# Designing a nanobody against a Caballeronia sordidicola regulator

The surface this nanobody covers combines helices, strands and loops, with aromatic and other nonpolar side chains lying among charged ones. It belongs to a putative transcription regulator of a multidrug resistance efflux pump cluster from Caballeronia sordidicola, and the sequence may represent just one domain. Every structure and binding outcome here is a computer prediction, with no laboratory measurement behind it.

Target: MTVASPAYIERQGEPANLDDLRQHVAVQYFSNRTGRVKDMNFVVDRISTTVKMQGTLAVNDAETYVMCGVQGAGIIQAPQFMLLPHLRSGTLVEVLPQWKTRPIP

Starting nanobody: QVQLQESGGGLVQAGGSLRLSCAASGSISRFDALGWYRQAPGKQRELVAVITRSGDYDADSVKGRFTISRDNAKNTVYLQMDSLRPEDTAVYYCNAYDFSDDGASYWGQGTQVTVSS

Structure prediction before any mutation:
Amino acid sequence: MTVASPAYIERQGEPANLDDLRQHVAVQYFSNRTGRVKDMNFVVDRISTTVKMQGTLAVNDAETYVMCGVQGAGIIQAPQFMLLPHLRSGTLVEVLPQWKTRPIP
Amino acid sequence: QVQLQESGGGLVQAGGSLRLSCAASGSISRFDALGWYRQAPGKQRELVAVITRSGDYDADSVKGRFTISRDNAKNTVYLQMDSLRPEDTAVYYCNAYDFSDDGASYWGQGTQVTVSS
């Protein structure tokens, strides 16, 4: 699920489609296993598609990643079950709801 | 690599209870989420319940009837299933999810739960 804070959306607008992501900022997640920043992933017509985004902040911890999103540092992607408290409180809101992320394999 | 092994499935009458166990070959405390999924014949696998670092959650279809729990000392995850219904009949799978390790996901082999009317 792709989410951003209300504060981020107020400053940067809400993306309307995947092309709009080129004008947006991500909190970058740095994989401990590969040593690389993970690209945003979406399923488009049953095909997995990646989108490179700009980001000034990279993190390698799941809790820090989510909290950076809550603080409005950028757009994040995580499974819905990791985001539930923030979705319920409204400190994160779904963006691009018509472009789903790949499911847990 | 962590290996997961489910147990505790079987045949039970409607209204009965079962407790599923998922034994891990290593520490479960490192995972960002531990969950139970189920797959009925002809259906897609669905999330039943999950424990995250911020709390535990369950699907609406099982709300109030199933309880997920963990014992970190035994590296075991549990699913207490109460008030069982025939529609709960499925293969139940344990899953461990490590968001911090590039979203690594580990699955057990599954345990069959059959609820008779």

Numbering runs sequentially along each chain and follows no antibody scheme. Substitutions are always in the nanobody, whose binding loops are CDR1, CDR2 and CDR3, and target residues are identified as such. Each design is built on and compared with the current lead, initially the starting nanobody.

## Design 1

What do Asp98Leu and Ser100Gly do in CDR3?

Result: The modelled interface improves, and this becomes the current lead. Position 98 makes no lasting contact as either residue. Ser100 only grazed the target, whereas Gly100 forms a backbone hydrogen bond to target Lys38. Asp32, Asp101 and Ser105 also gain contacts, though Asp102 loses its salt bridge to target Arg33. Glycine may let the loop settle differently, but the two substitutions cannot be credited separately.

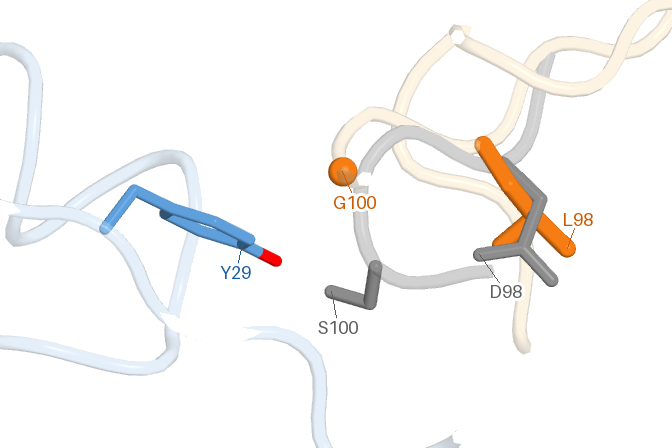
Ser100Gly and Asp98Leu near target Tyr29, with the old binder laid onto the new pose, old side chains gray, new ones orange and target residues blue. These views use one predicted model apiece and draw its polar contacts as dashes; the discussion ignores those that don't recur across predictions.

## Design 2

How does CDR3 respond to Phe99Leu with Asp101Glu?

Result: The ranking is about the same, so the lead stays. Leu99 keeps most of the ring's contacts, with target Tyr29, Ala62, Tyr65, Ala78 and Met82, but loses target Pro79 and a backbone hydrogen bond. Glu101 retains the salt bridge to target Arg33 without the hydrogen bond to target Ser31. Preserving nonpolar character and charge seems sufficient here.

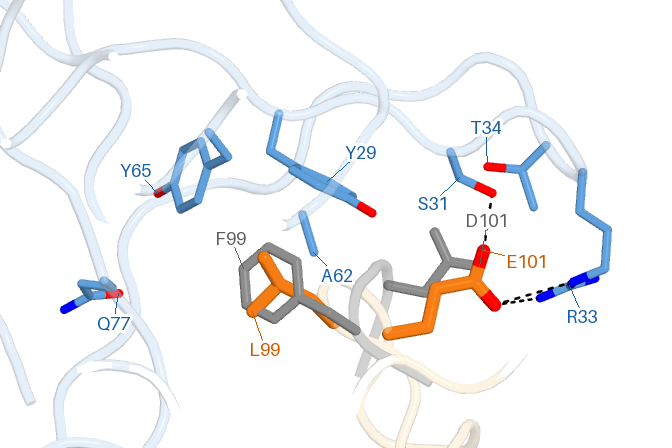
Phe99Leu and Asp101Glu with target Tyr29, Ser31, Arg33, Ala62 and Tyr65.

## Design 3

What follows from enlarging two CDR2 side chains, through Val50Met and Tyr57Trp?

Result: Predicted affinity hardly moves, and neither is kept. Met50 rests against target Phe81, as valine did. Tyr57 lay against target Pro85, and Trp57 adds target Met82, Leu84 and a hydrogen bond to the Phe81 backbone. Meanwhile Ser105 loses its packing with target Pro105. A broader contact patch need not rank better.

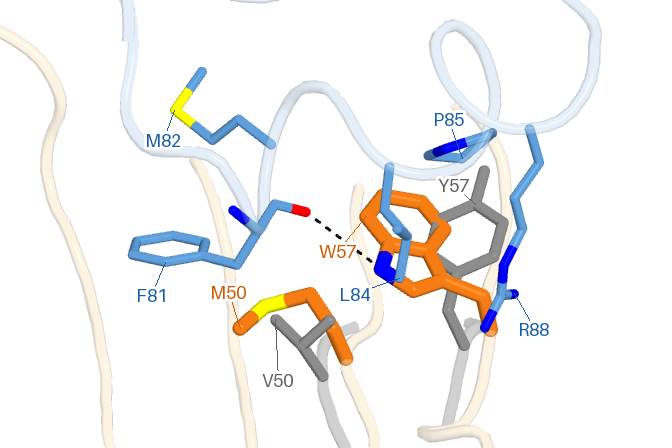
Tyr57Trp and Val50Met with target Phe81, Met82, Leu84 and Pro85.

## Design 4

What happens when Phe99Val and Ser105Ile enter CDR3 together?

Result: There is a large predicted loss, and both are dropped. The nanobody can no longer be placed reliably. Phe99 had nestled among target Tyr29, Ala62, Tyr65 and their neighbours, while Ser105 touched target Pro105. Both replacements branch close to the backbone, which might disturb the loop, but either could be responsible.

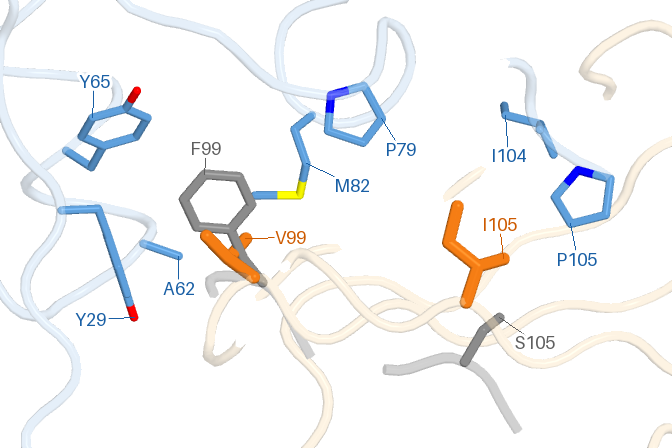
Phe99Val and Ser105Ile with target Tyr29, Tyr65, Met82 and Pro105.

## Design 5

What is the effect of removing two negative charges, with Asp58Ala in CDR2 and Asp101Asn in CDR3?

Result: The design ranks level with the lead, which stays. Ala58 lacks the backbone hydrogen bond to target Arg88. Asn101 gives up the bonds to target Ser31 and Arg33 and merely brushes the nearby loop. Neither charge appears essential.

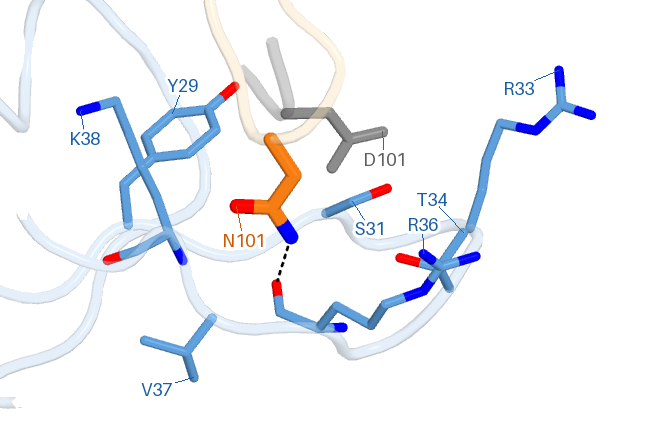
Asp101Asn with target Ser31, Arg33, Thr34, Arg36 and Lys38.

## Design 6

And what about Asp101Ser alone?

Result: Again no clear change in affinity is predicted, so Asp101 remains. Serine trades the bonds to target Ser31 and Arg33 for a hydrogen bond to the target Arg36 backbone and contact with Lys38. This target loop seems to offer alternative partners to different polar side chains.

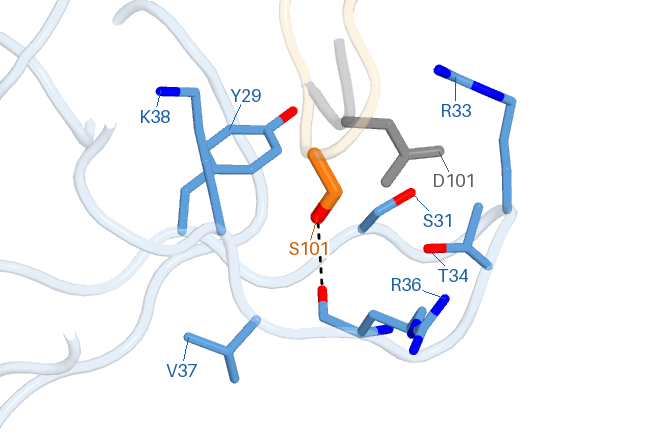
Asp101Ser with target Ser31, Arg33, Arg36 and Lys38.

## Design 7

How does the nanobody fare with Ser54Trp in CDR2 and Tyr97Gln in CDR3?

Result: It ranks far worse, and the pair is discarded. No dependable binding pose emerges. Ser54 had only skimmed target Glu63, but Tyr97 lay against target Pro79, Phe81, Met82 and Ile104. Losing that ring or crowding position 54 could each explain the outcome.

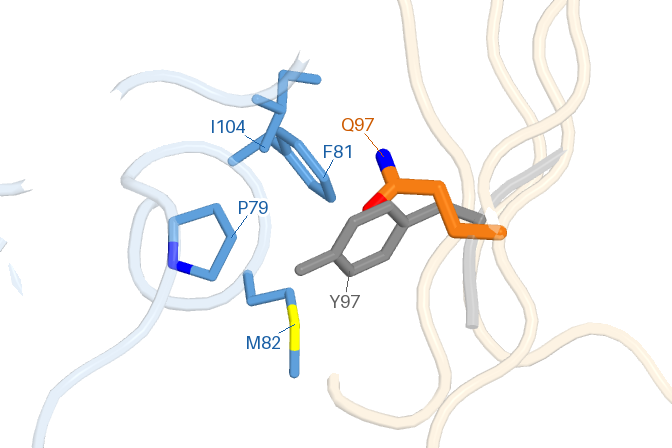
Tyr97Gln with target Pro79, Phe81, Met82 and Ile104.

## Design 8

What do Thr52Arg and Ala59Val bring to CDR2?

Result: Together they are expected to enhance affinity, and both join the current lead. Thr52 scarcely reached target Phe81 and Met82. The longer Arg52 hydrogen-bonds to the Phe81 backbone and lies along target Met82 and Pro85. Ser54 also gains hydrogen bonds to target Glu63, although Tyr97 and Phe99 lose touch with Met82. Position 59 stays out of steady contact, making arginine the likelier contributor, but it is not tested alone.

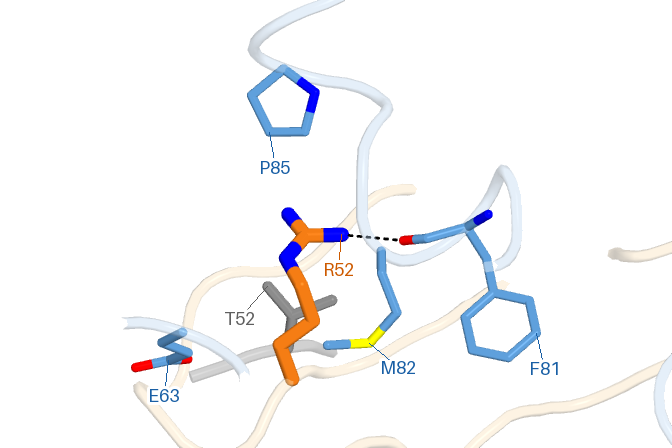
Thr52Arg with target Glu63, Phe81, Met82 and Pro85.

## Design 9

What comes of two tryptophans, Asp58Trp in CDR2 and Leu98Trp in CDR3?

Result: The modelled interface deteriorates sharply, and the lead stands. Trp58 exchanges a salt bridge with target Arg88 for packing against target Phe81, Met82 and Pro85. It also hydrogen-bonds to the Phe81 backbone, while Arg52 loses its own bond there, suggesting competition for that spot. Trp98, like leucine, only grazes target Arg33, and its share of the loss is unknown.

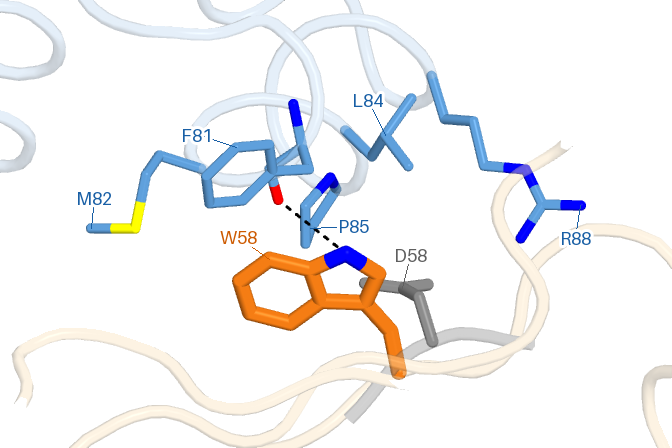
Asp58Trp with target Phe81, Met82, Leu84, Pro85 and Arg88.

## Design 10

What does Tyr97Gln do by itself?

Result: It is expected to reduce affinity greatly and is not kept. The pose again becomes uncertain, so this substitution is enough to cause a large loss. Flexible, polar glutamine probably cannot replace the flat ring that covers target Pro79, Phe81 and Ile104.

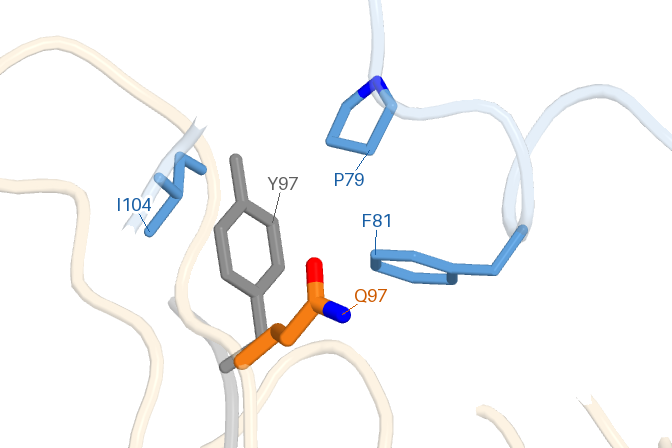
Tyr97Gln with target Pro79, Phe81 and Ile104.

## Design 11

How does CDR2 take Arg52His with Ser54Asp?

Result: This pair ranks worse and is set aside. The shorter His52 loses the hydrogen bond to the target Phe81 backbone and hardly reaches target Met82 and Pro85. Asp54 replaces serine's hydrogen bonds to target Glu63 with a negative charge close to that acid. Lost reach and repulsion may both contribute.

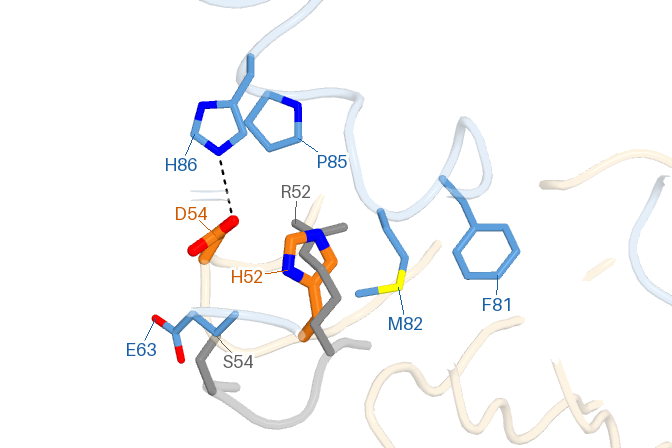
Arg52His and Ser54Asp with target Glu63, Phe81, Met82 and Pro85.

## Design 12

Where do Phe99Asn and Ser105Phe leave CDR3?

Result: The modelled interface holds about steady, and the lead is unchanged. Of the ring's contacts, Asn99 keeps only target Tyr29 and Ala62. Phe105 gives up serine's hydrogen bond to the target Pro105 backbone but spreads across target Phe81, Ile104 and Pro105. The new ring may compensate for the old one. Either way, position 99 does not always have to be nonpolar.

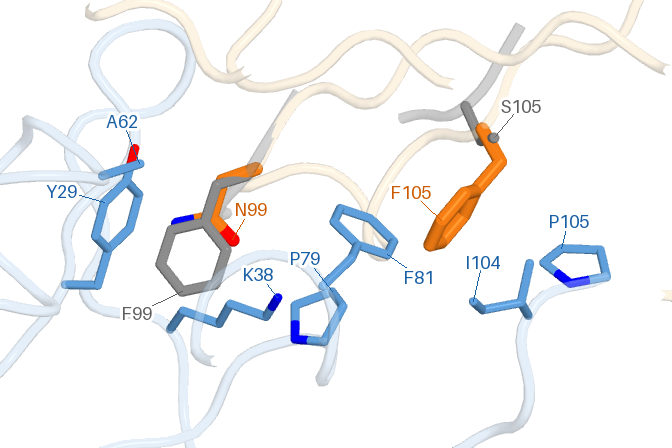
Phe99Asn and Ser105Phe with target Tyr29, Ala62, Phe81, Ile104 and Pro105.

## Design 13

What difference does one methyl group make, with Gly103Ala in CDR3?

Result: It gives a predicted gain, and Ala103 enters the current lead. Both residues only skim target Pro105, so direct contact does not explain it. Elsewhere, Phe99 regains target Met82 and forms a backbone hydrogen bond to target Arg33, and Asp101 meets target Thr34, while framework Trp107 loses its bond to Pro105. Alanine restricts backbone motion and may favor a useful loop shape.

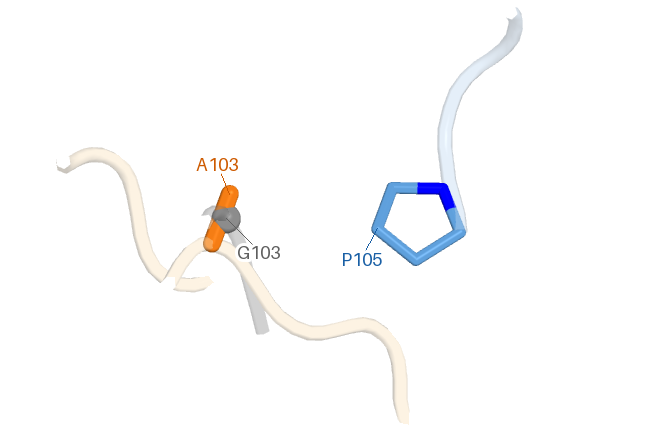
Gly103Ala with target Pro105.

## Design 14

What is the outcome of Asp32Asn in CDR1 with Asp102Ile in CDR3?

Result: A steep loss of affinity is predicted, and both aspartates stay. The variant has no reliable placement. Asp32 had touched target Ala62, while Asp102 formed a salt bridge with target Arg33 and lay against Thr34. Isoleucine seems ill suited to that polar loop, but earlier designs tolerated losing the bridge, and Asn32 may also matter.

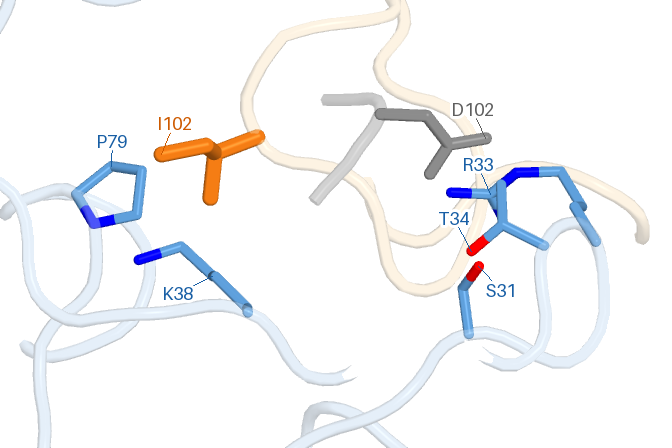
Asp102Ile with target Ser31, Arg33, Thr34 and Lys38.

## Design 15

How do Arg53Asn in CDR2 and Gly100Tyr in CDR3 compare with the lead?

Result: They rank much worse and are not carried forward. Asn53 preserves the backbone hydrogen bond to target Glu63. Tyr100 presses against target Tyr29, which glycine only brushed, while Leu98, Phe99 and Asp101 lose contacts with target Arg33 or Thr34. The bulky ring may shift CDR3, though removing a positive charge near Glu63 could also hurt.

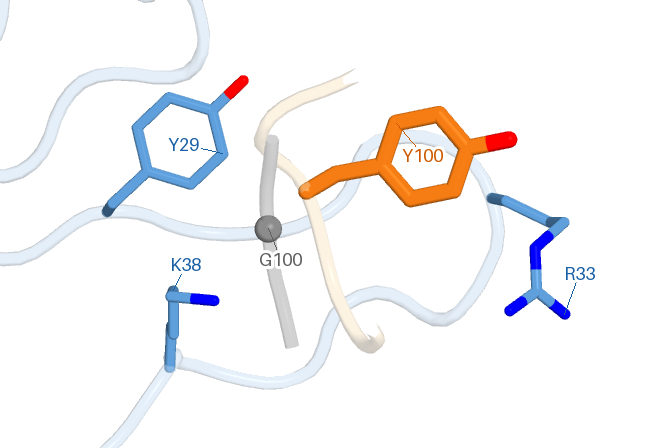
Gly100Tyr with target Tyr29, Arg33 and Lys38.

## Design 16

What happens in CDR2 with the reversion Arg52Thr and with Asp58Tyr?

Result: The modelled interface deteriorates, so the lead is retained. Arg52 now touches the target only lightly, and Thr52 has no steady contact. Position 58 grazes target Arg88 either way. Arg53 and Ser54, however, lose their hydrogen bonds to target Glu63, suggesting that one or both substitutions reposition CDR2.

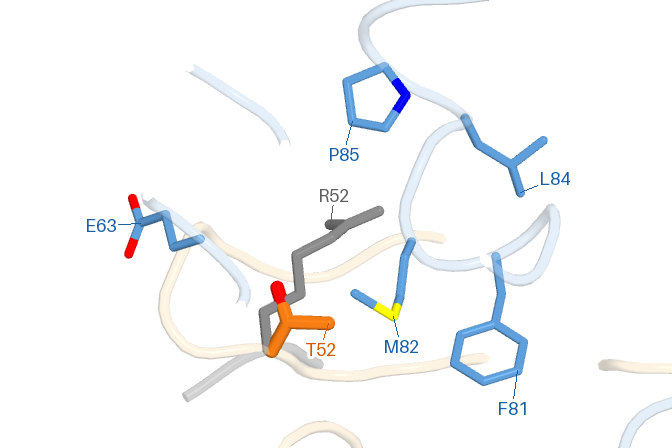
Arg52Thr with target Glu63, Phe81, Met82 and Pro85.

## What this target wants from a binder

Design 13 is the best overall, carrying Thr52Arg, Ala59Val, Asp98Leu, Ser100Gly and Gly103Ala. It ranks far better than the start, and its interface is predicted with confidence.

Final nanobody: QVQLQESGGGLVQAGGSLRLSCAASGSISRFDALGWYRQAPGKQRELVAVIRRSGDYDVDSVKGRFTISRDNAKNTVYLQMDSLRPEDTAVYYCNAYLFGDDAASYWGQGTQVTVSS

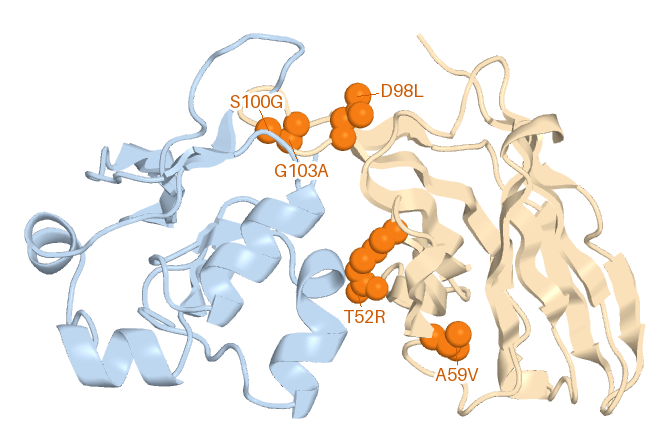
The final complex, with the target pale blue, the binder pale orange and side chains that differ from the start as orange spheres.

The predictions favor nonpolar cover around target Phe81, supplied by Ala33, Val50 and the ring of Tyr97, the position with the clearest evidence. Phe99 sits among target Tyr29, Ala62 and Tyr65, although leucine and asparagine are tolerated alongside other substitutions.

Around this core they favor polar partners: Arg53 and Ser54 for target Glu63, Asp101 and Asp102 for the loop bearing target Arg33 and Arg36, and Ser105 for the target Pro105 backbone. Position 101 accepts several polar side chains. The long Arg52 and the small Gly100 and Ala103 are also favored, perhaps for shaping their loops.

The predictions argue most directly against glutamine at 97. Paired substitutions also suggest avoiding an acid at 54, shorter side chains at 52, large rings at 58 or 100, isoleucine at 102, and valine at 99 combined with isoleucine at 105.